# Editing a minibinder against 6-aminohexanoate hydrolase

The target was 6-aminohexanoate hydrolase from Bacillales.

Target sequence: MKTNTMNFLKLENDLKKEHISTCVIYQNREVKYCFYKNSKSESKLFKINSVTKSVLSMLMGIAIDKGFIESVDVSISKFFPTIETKKRNITIDHLLTMTPGYDWQEWGEWGGRPFPMINSKDWIRYVLEKEMVNNPGEKMIYDSGASQVLSAIIQMATNEKLSSFANRMLFEPLGIKEFIWHEDSKGINIGGFGLSLTTDDLLKLGILMLQKGKWNNKQLISSEWIEKSTEAKFHTYHHVGSYAYHWWVLKNEELNDVDPTIYFAMGYGGQFIIVSPKQQLVVVFTSAKYIHTFTPLKIFQKYFSSFLVKE

Starting binder: RKKLSKDLLEDVADYMLEKLELFIDMNKDKKVVRKAVREFRKDLREFFIENGNDELLEEYLEELKEIYRNN

Backbone model:
């Protein structure tokens, strides 16, 4: 049994080579390593792209914990009572797992596009008018329309904008003072890709997840939700990972032998919150310049043996 | 006919490229990938034409070339 010392020189060379803007490594209750490409990157509000979806999942957990939403088994018809009968079997669970069953035609030859939703005057109506092509819960299709419906549901259930609910229930308690959260044409915060945060504030979100929803002696998110939301449910995109409630679960034979519960938030261009519970580890990556989205995850995997503890 | 702000255009384009990367990860057939990239390029041009932003279009076309080279 041996403990590997983190090779920060080799790691930093890879981060610079790949044009990563920031990387923060937190382990055993302390920051072990910080990389900021420059002083602007340290304070920058990075567009986190689909990492937004994982923040949305945290907020759904809070909404359920506080009783605004009864459970993930609630039908969307509670919030959209005029929805056609075929869609009344779609639940919050199905939206969280990307399995609502409506036709996301943007999975054509290149895997889809959001243009019709984005250009519509009502994004929610656009999504909810799609034809059903699968039973709910049957097939996963990665889509931001499901995320937008979840954003709208939280806004309706709490009677406040998602950004206001997030600020009050999550960001302020964590000391997150600055964020940008874009809205659709109806004033609904974009649940799929609209959030910008600093690297240090992304780290706070990762630490909250690692600590099973506890921060400064307060339970901000139930431990039950943390566990439920990060448990793999679908394996459609298994080369990226398995999918949980708007969180990815790492699939890598070697790493899974050490920690089968590694999960992550991922966004276009290399935005990541990676959590390894058994290693007491959070790793955050952000990039302002385009890099291949999966590159930071490959770097994490390359250096994973350096994170081993309690040998 | 509402044109999207530059920030929202960037959000949408980033999300489109994320979906393309996921599609490529699912598909190992180079013929399928090449066809998908070609159709994606057409859709990206149409999106930016509808929103009147040629400067952003050229930036994203360059990112698309990098995605294709790396796969």
């Amino acid at each position: 049994m041996k403990t590997n010392t983190m090779n920060f020189l080799k790691l930093e060379n890879d981060l610079k080579k790949e044009h990563i803007s920031t990387c923060v490594i937190y382990q055993n209750r302390e920051v072990k390593y910080c990389f900021y490409k420059n002083s602007k990157s340290e304070s920058k509000l990075f567009k986190i792209n689909s990492v937004t979806k994982s923040v949305l999942s945290m907020l759904m957990g809070i909404a359920i914990d506080k009783g605004f939403i009864e459970s993930v088994d609630v039908s969307i018809s509670k919030f959209f009572p005029t929805i056609e009968t075929k869609k009344r079997n779609i639940t919050i669970d199905h939206l969280l797992t990307m399995t609502p069953g409506y036709d996301w035609q943007e999975w054509g030859e290149w895997g889809g596009r959001p243009f019709p939703m984005i250009n519509s005057k009502d994004w929610i109506r656009y999504v909810l008018e799609k034809e059903m092509v699968n039973n709910p819960g049957e097939k996963m299709i990665y889509d931001s329309g499901a995320s937008q419906v979840l954003s709208a549901i939280i806004q309706m259930a709490t009677n406040e904008k998602l950004s206001s609910f997030a600020n009050r229930m999550l960001f302020e308690p964590l000391g997150i003072k600055e964020f940008i959260w874009h809205e659709d044409s109806k004033g609904i915060n974009i649940g799929g890709f609209g959030l910008s945060l600093t690297t240090d504030d992304l780290l706070k979100l990762g630490i909250l997840m690692l600590q099973k929803g506890k921060w400064n002696n307060k339970q901000l998110i139930s431990s039950e939700w943390i566990e439920k939301s990060t448990e793999a449910k679908f394996h459609t995109y298994h080369h990226v990972g398995s999918y949980a409630y708007h969180w990815w679960v790492l699939k890598n034979e070697e790493l899974n032998d050490v920690d089968p519960t590694i999960y992550f938030a991922m966004g276009y261009g290399g935005q990541f919150i990676i959590v390894s519970p058994k290693q007491q580890l959070v790793v955050v990556f952000t990039s302002a310049k385009y890099i291949h989205t999966f590159t930071p995850l490959k770097i994490f995997q390359k250096y994973f043996s350096s994170f081993l503890v309690k040998e | 006919r509402k044109k999207l702000s530059k920030d929202l255009l960037e959000d949408v384009a980033d999300y489109m490229l994320e979906k393309l990367e996921l599609f490529i990860d699912m598909n190992k057939d180079k013929k399928v990938v090449r066809k998908a990239v070609r159709e994606f390029r057409k859709d990206l041009r149409e999106f930016f034409i509808e929103n009147g932003n040629d400067e952003l279009l050229e930036e994203y076309l360059e990112e698309l070339k990098e995605i294709y080279r790396n796969n």

All structures and binding changes here were computational predictions, not laboratory measurements.

## E46->Y + I67->M

The mutant E46->Y + I67->M scored level with the starting design, which remained the running best. In the binder's second helix, E46 had only grazed target R113, and tyrosine found no stable partner. In the third helix, methionine lay against target Y290 as isoleucine had.

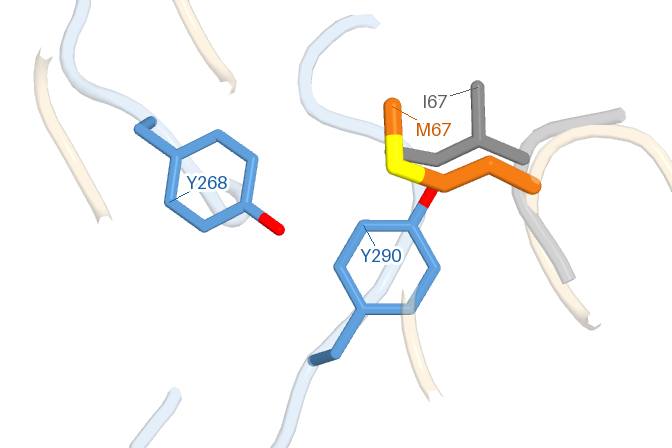
I67->M near target Y268 and Y290, with the old side chain gray, the new one orange and target residues blue. Here and below, any dashes link polar atoms that lie close in one sampled model; the description keeps to bonds found in a majority of the models.

## L20->R

L20->R scored far below the running best and was dropped. This first-helix leucine had made only faint contact with target W110, and the mutant could not be placed on the target with confidence. The lost contact seemed too small to explain this; a charged side chain may instead have disturbed the binder's own packing.

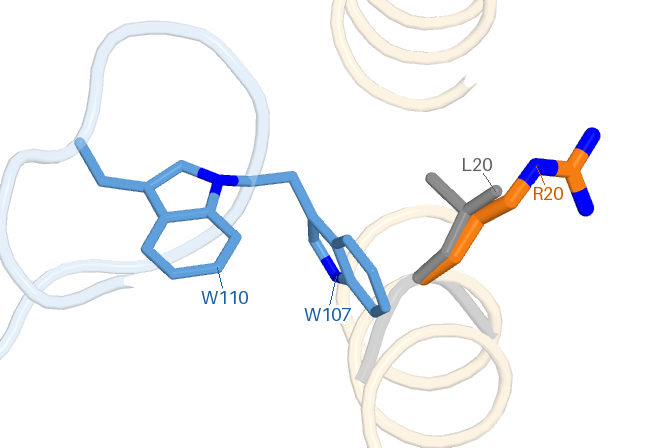
L20->R with target W107 and W110.

## K19->H

K19->H scored above the running best and replaced it. The first-helix lysine had rested on target G112 and hydrogen-bonded to the backbone of target Y142, whereas histidine lay against target E106. Binder E21 also gained packing on target Y290 and H292, though some other contacts disappeared. A compact polar ring may have suited the site better than a long, flexible cation.

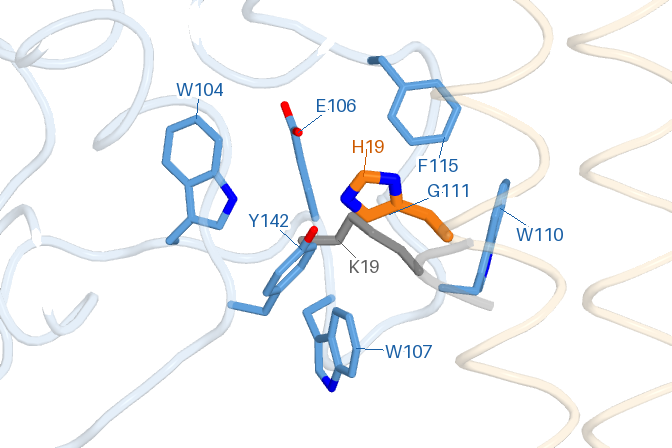
K19->H among target residues including E106, W110 and Y142.

## F40->Y

With F40->Y, the design scored below the running best, so phenylalanine stayed. From the second helix it had packed against target W110 and F115. Tyrosine touched target W107 instead, and binder H19 lost target E106. The added hydroxyl probably fitted poorly in this aromatic cluster.

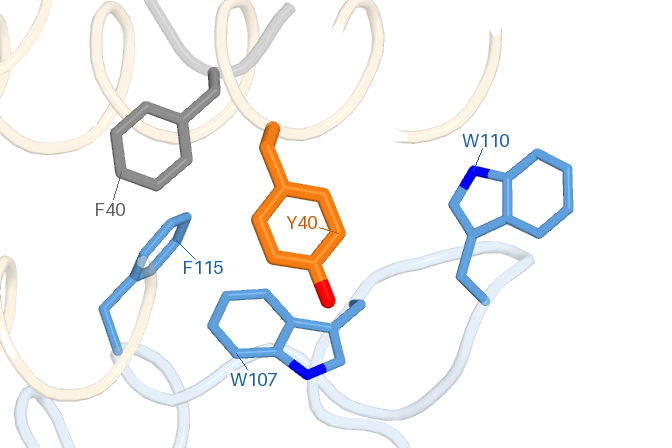
F40->Y with target W107, W110 and F115.

## E63->R

E63->R scored far below the running best and was discarded. Arginine kept the third helix's packing on target Y290 but lost glutamate's hydrogen bond to target Y268. Binder E21 also lost its bond to the backbone of target T293. The longer, oppositely charged side chain may have unsettled this polar network.

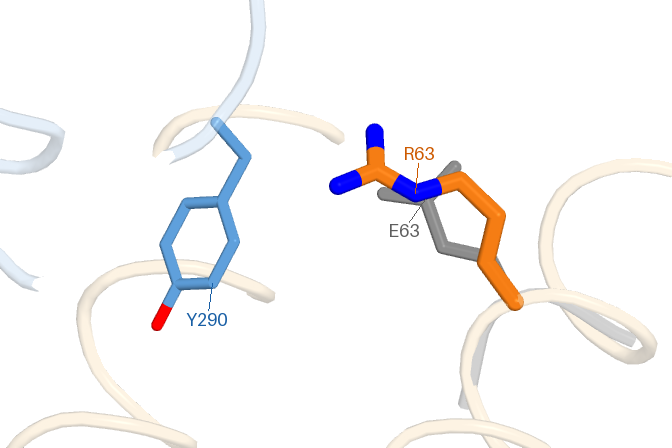
E63->R near target Y290, with the old binder overlaid on the new pose.

## E18->Q + H19->F

Together, E18->Q + H19->F scored far below the running best, and neither was kept. In the first helix, glutamine still touched target Y268 but lacked glutamate's hydrogen bonds to target S50 and Y142. Phenylalanine met target E106 as histidine had. Losing the carboxylate, a strong hydrogen-bond acceptor, was a plausible cause, although the edits were not separated.

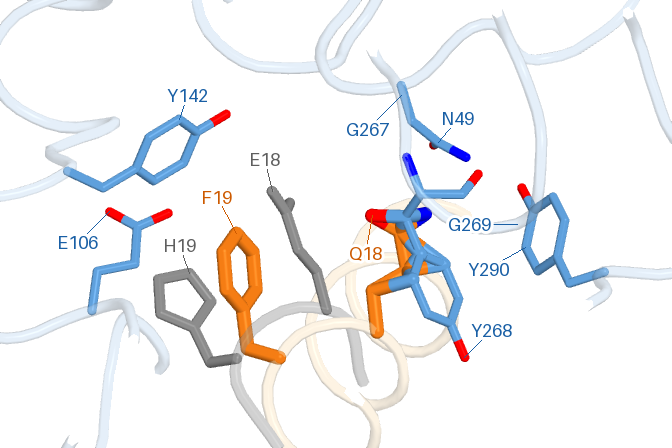
E18->Q + H19->F among target residues including E106, Y142 and Y268.

## E21->A

The E21->A mutant scored far below the running best and was set aside. The first-helix glutamate had hydrogen-bonded to target Y290 and T293 while packing against target Y268, Y290 and H292. With alanine, which has no polar side-chain group, no reliable binding mode emerged. This suggested that E21 was an anchor.

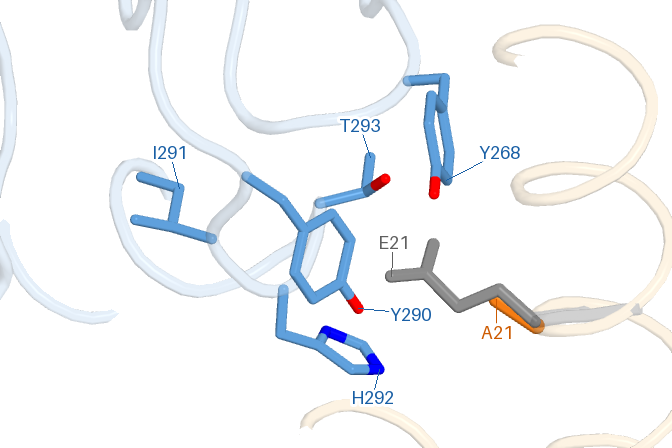
E21->A near target Y290, H292 and T293, with the mutant overlaid on the earlier design's pose.

## Y15->D

Y15->D scored above the running best and was carried forward alongside H19. The first-helix tyrosine had packed against target F115, I118, S144 and F193. Aspartate retained F193, formed a salt bridge with target K53 and hydrogen-bonded to S144. Binder E18 also regained a bond to the backbone of target Y268. Satisfying the lysine and serine apparently outweighed the lost aromatic surface.

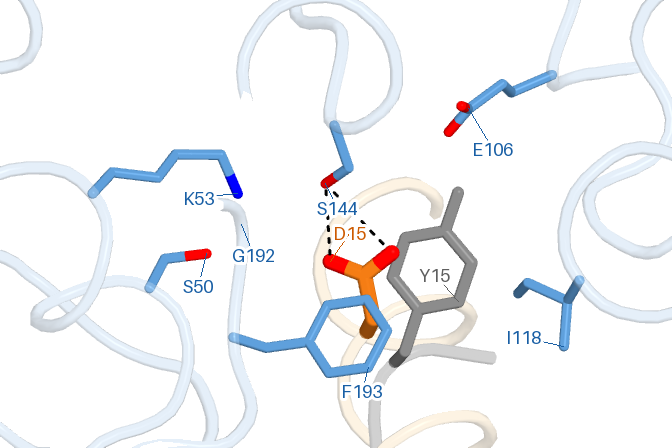
Y15->D among target residues including K53, S144 and F193.

## L4->R + D54->E

L4->R + D54->E scored about even with the running best and was not adopted. Neither position 4, in the binder's opening loop, nor position 54, in its third helix, held a lasting target contact before or after.

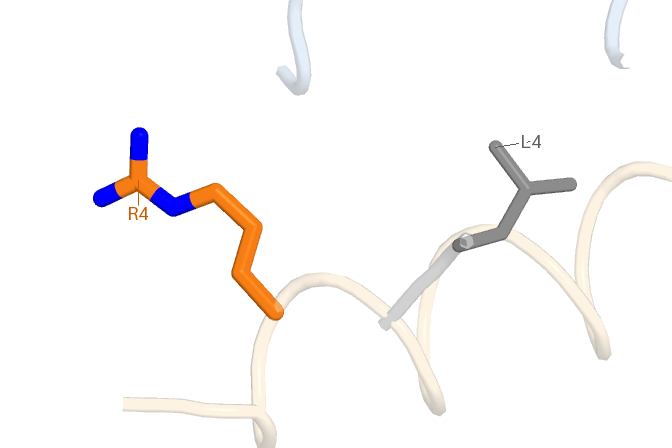
L4->R with the old binder overlaid on the new pose and no target residue near enough to draw.

## D11->V + E63->Q

The pair D11->V + E63->Q scored above the running best, and both edits were kept. First-helix D11 had formed a salt bridge with target K47 and a hydrogen bond with target H182. Valine packed against both and retained target F193. Q63 preserved the bond to target Y268 and the packing on Y290. Binder L8 regained target H182, and binder D14 gained a hydrogen bond to target N49. Nonpolar packing or reduced negative charge may have helped, but neither edit could be credited alone.

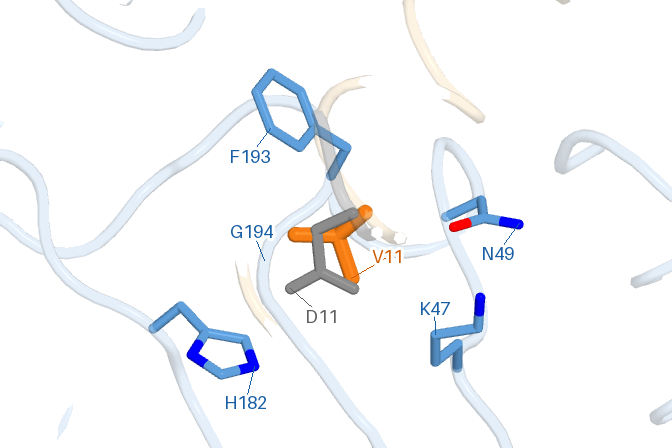
D11->V among target residues including K47, H182 and F193.

## L4->Y

L4->Y scored much the same as the running best, which stood. The loop leucine had just brushed target I118; tyrosine packed against it and hydrogen-bonded to its backbone. These contacts brought no clear predicted benefit, perhaps because the loop was flexible.

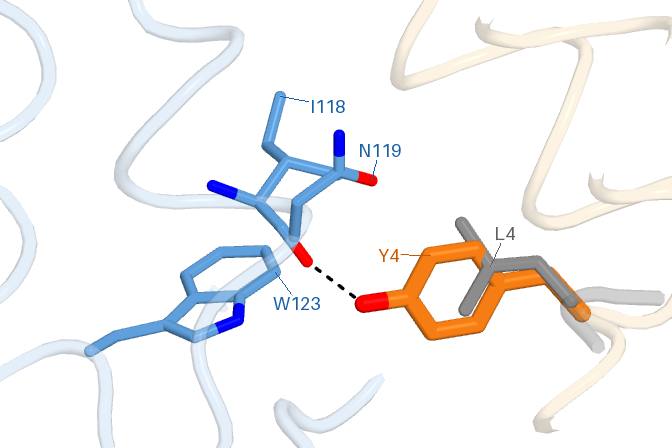
L4->Y with target I118, N119 and W123.

## K28->L

No real difference separated K28->L from the running best, so lysine stayed. Its glancing contact with target H239, made from the loop after the first helix, vanished with leucine, while binder D25 gained a hydrogen bond to that histidine. Position 28 appeared peripheral.

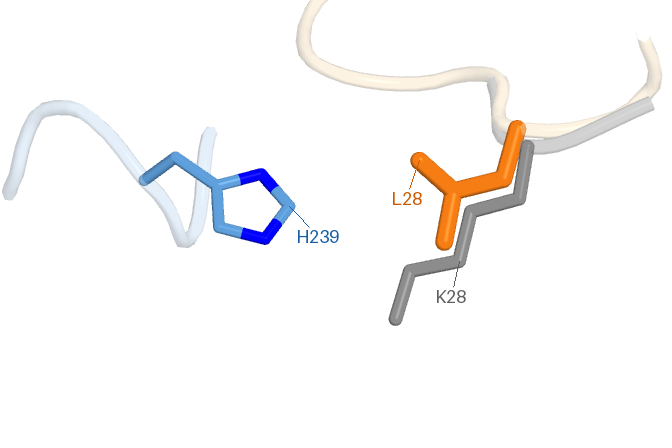
K28->L near target H239.

## R1->M

R1->M scored on a par with the running best and was not retained. The N-terminal arginine had rested on target N119, whereas methionine had no persistent partner. That contact seemed dispensable.

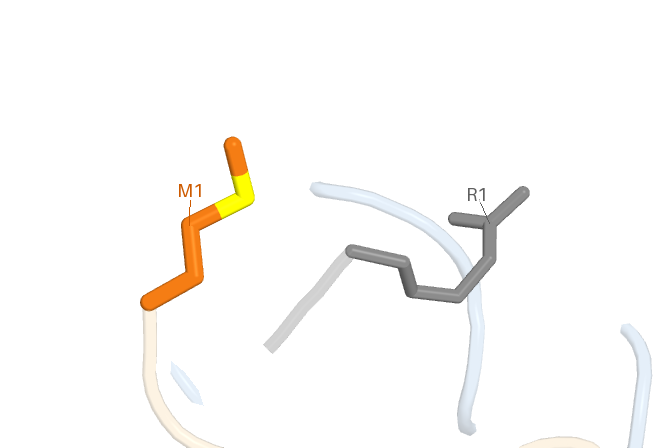
R1->M with the old binder overlaid on the new pose and no target residue within drawing range.

## L22->K + F23->Y

Combining L22->K + F23->Y gave a mutant that scored below the running best and was dropped. First-helix L22 had nestled against target Y142, Y237 and W248; lysine kept only Y142 and added target W110. Position 23 moved from target E109 and W110 to W107. Binder D15 also lost its salt bridge with target K53. Added polarity probably suited this aromatic region poorly, though each edit's share was unknown.

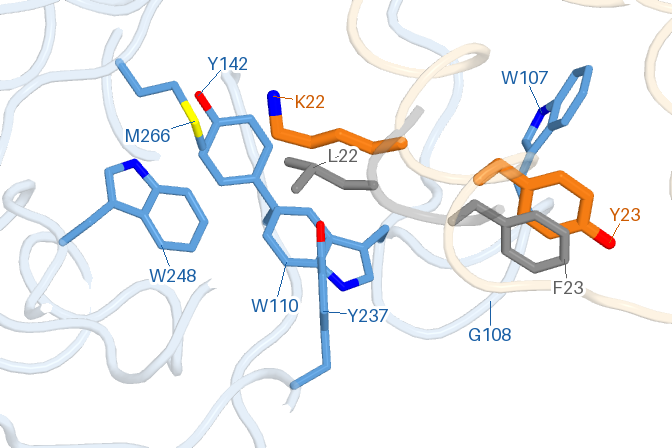
L22->K + F23->Y among target residues including W107, W110, Y142, Y237 and W248.

## L17->P

L17->P scored below the running best, and leucine remained. Both side chains touched target Y268, so the contacts did not explain the drop. Proline lacks a backbone NH and may have strained the first helix, which carried most of the interface.

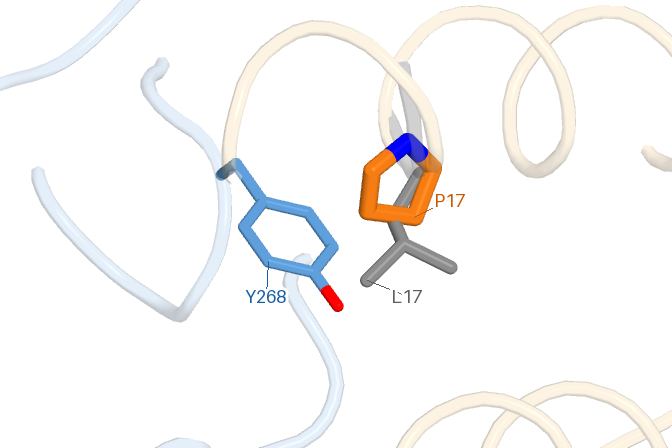
L17->P beside target Y268.

## Q63->M

The edit Q63->M scored below the running best and was not kept. Methionine preserved packing on target Y290 but lost the hydrogen bond to target Y268. Arginine had lost the same bond, while glutamate and glutamine both made it, suggesting that the bond mattered here.

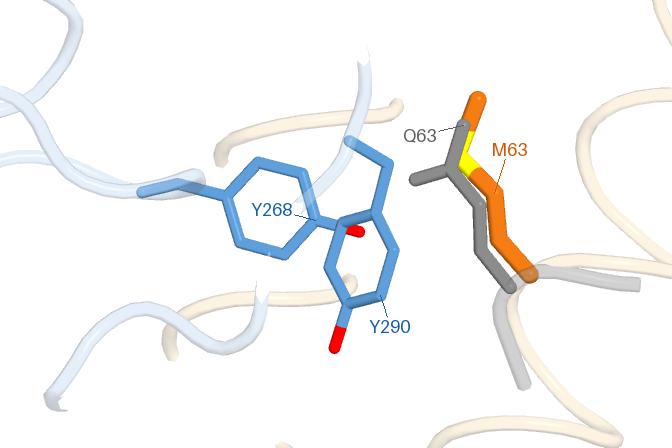
Q63->M with target Y268 and Y290.

## L17->Y

L17->Y scored far below the running best and was discarded. Tyrosine still packed against target Y268, and binder I67 picked up target Y290, so the contacts offered no explanation. Taken with the proline result, this hinted that the site depended on leucine's size and shape.

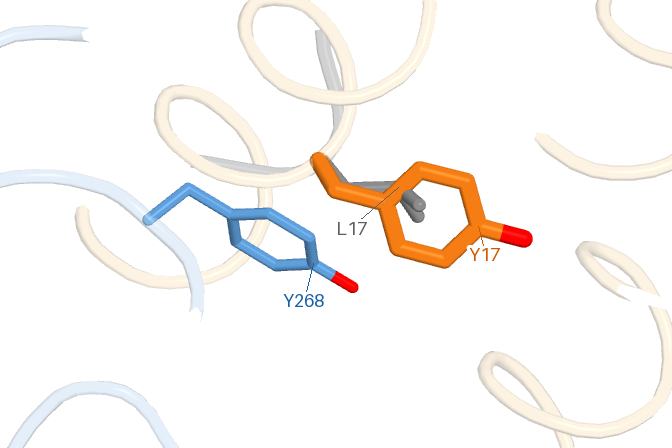
L17->Y beside target Y268.

## The final design

The overall best carried D11->V + Y15->D + K19->H + E63->Q. It scored far above the starting design, with a confidently predicted interface.

Final binder: RKKLSKDLLEVVADDMLEHLELFIDMNKDKKVVRKAVREFRKDLREFFIENGNDELLEEYLEQLKEIYRNN

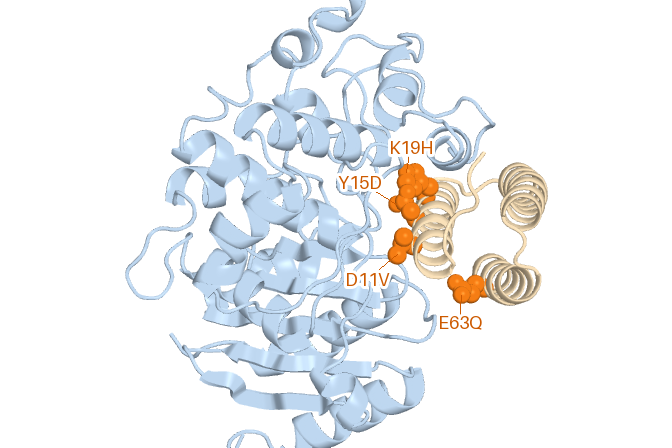
The final complex, with the target pale blue, the binder pale orange and the changed side chains as orange spheres.

## What the predictions favored

The binder's first helix carried most of the interface, and the predictions favored carboxylates at its polar sites. Binder D15 paired with target K53 and S144, E21 with target Y290 and T293, and E18 with target S50 and Y142, although E18 was only edited in a pair. Histidine was preferred to lysine at binder position 19. In the third helix, position 63 favored glutamine or glutamate, which could hydrogen-bond to target Y268.

Around these sites, the predictions favored nonpolar binder side chains: L17 on target Y268, L20, F23 and F40 near target W110, and L22 among target Y142, Y237 and W248. Valine at binder position 11, against target K47, H182 and F193, was favored in combination with Q63.

The predictions argued against proline or tyrosine at binder position 17, arginine at 20, alanine at 21, tyrosine at 40, arginine or methionine at 63, and the paired edits tried at 18 and 19 or at 22 and 23. The edits tried at positions 1, 4, 28, 46, 54 and 67 made little predicted difference.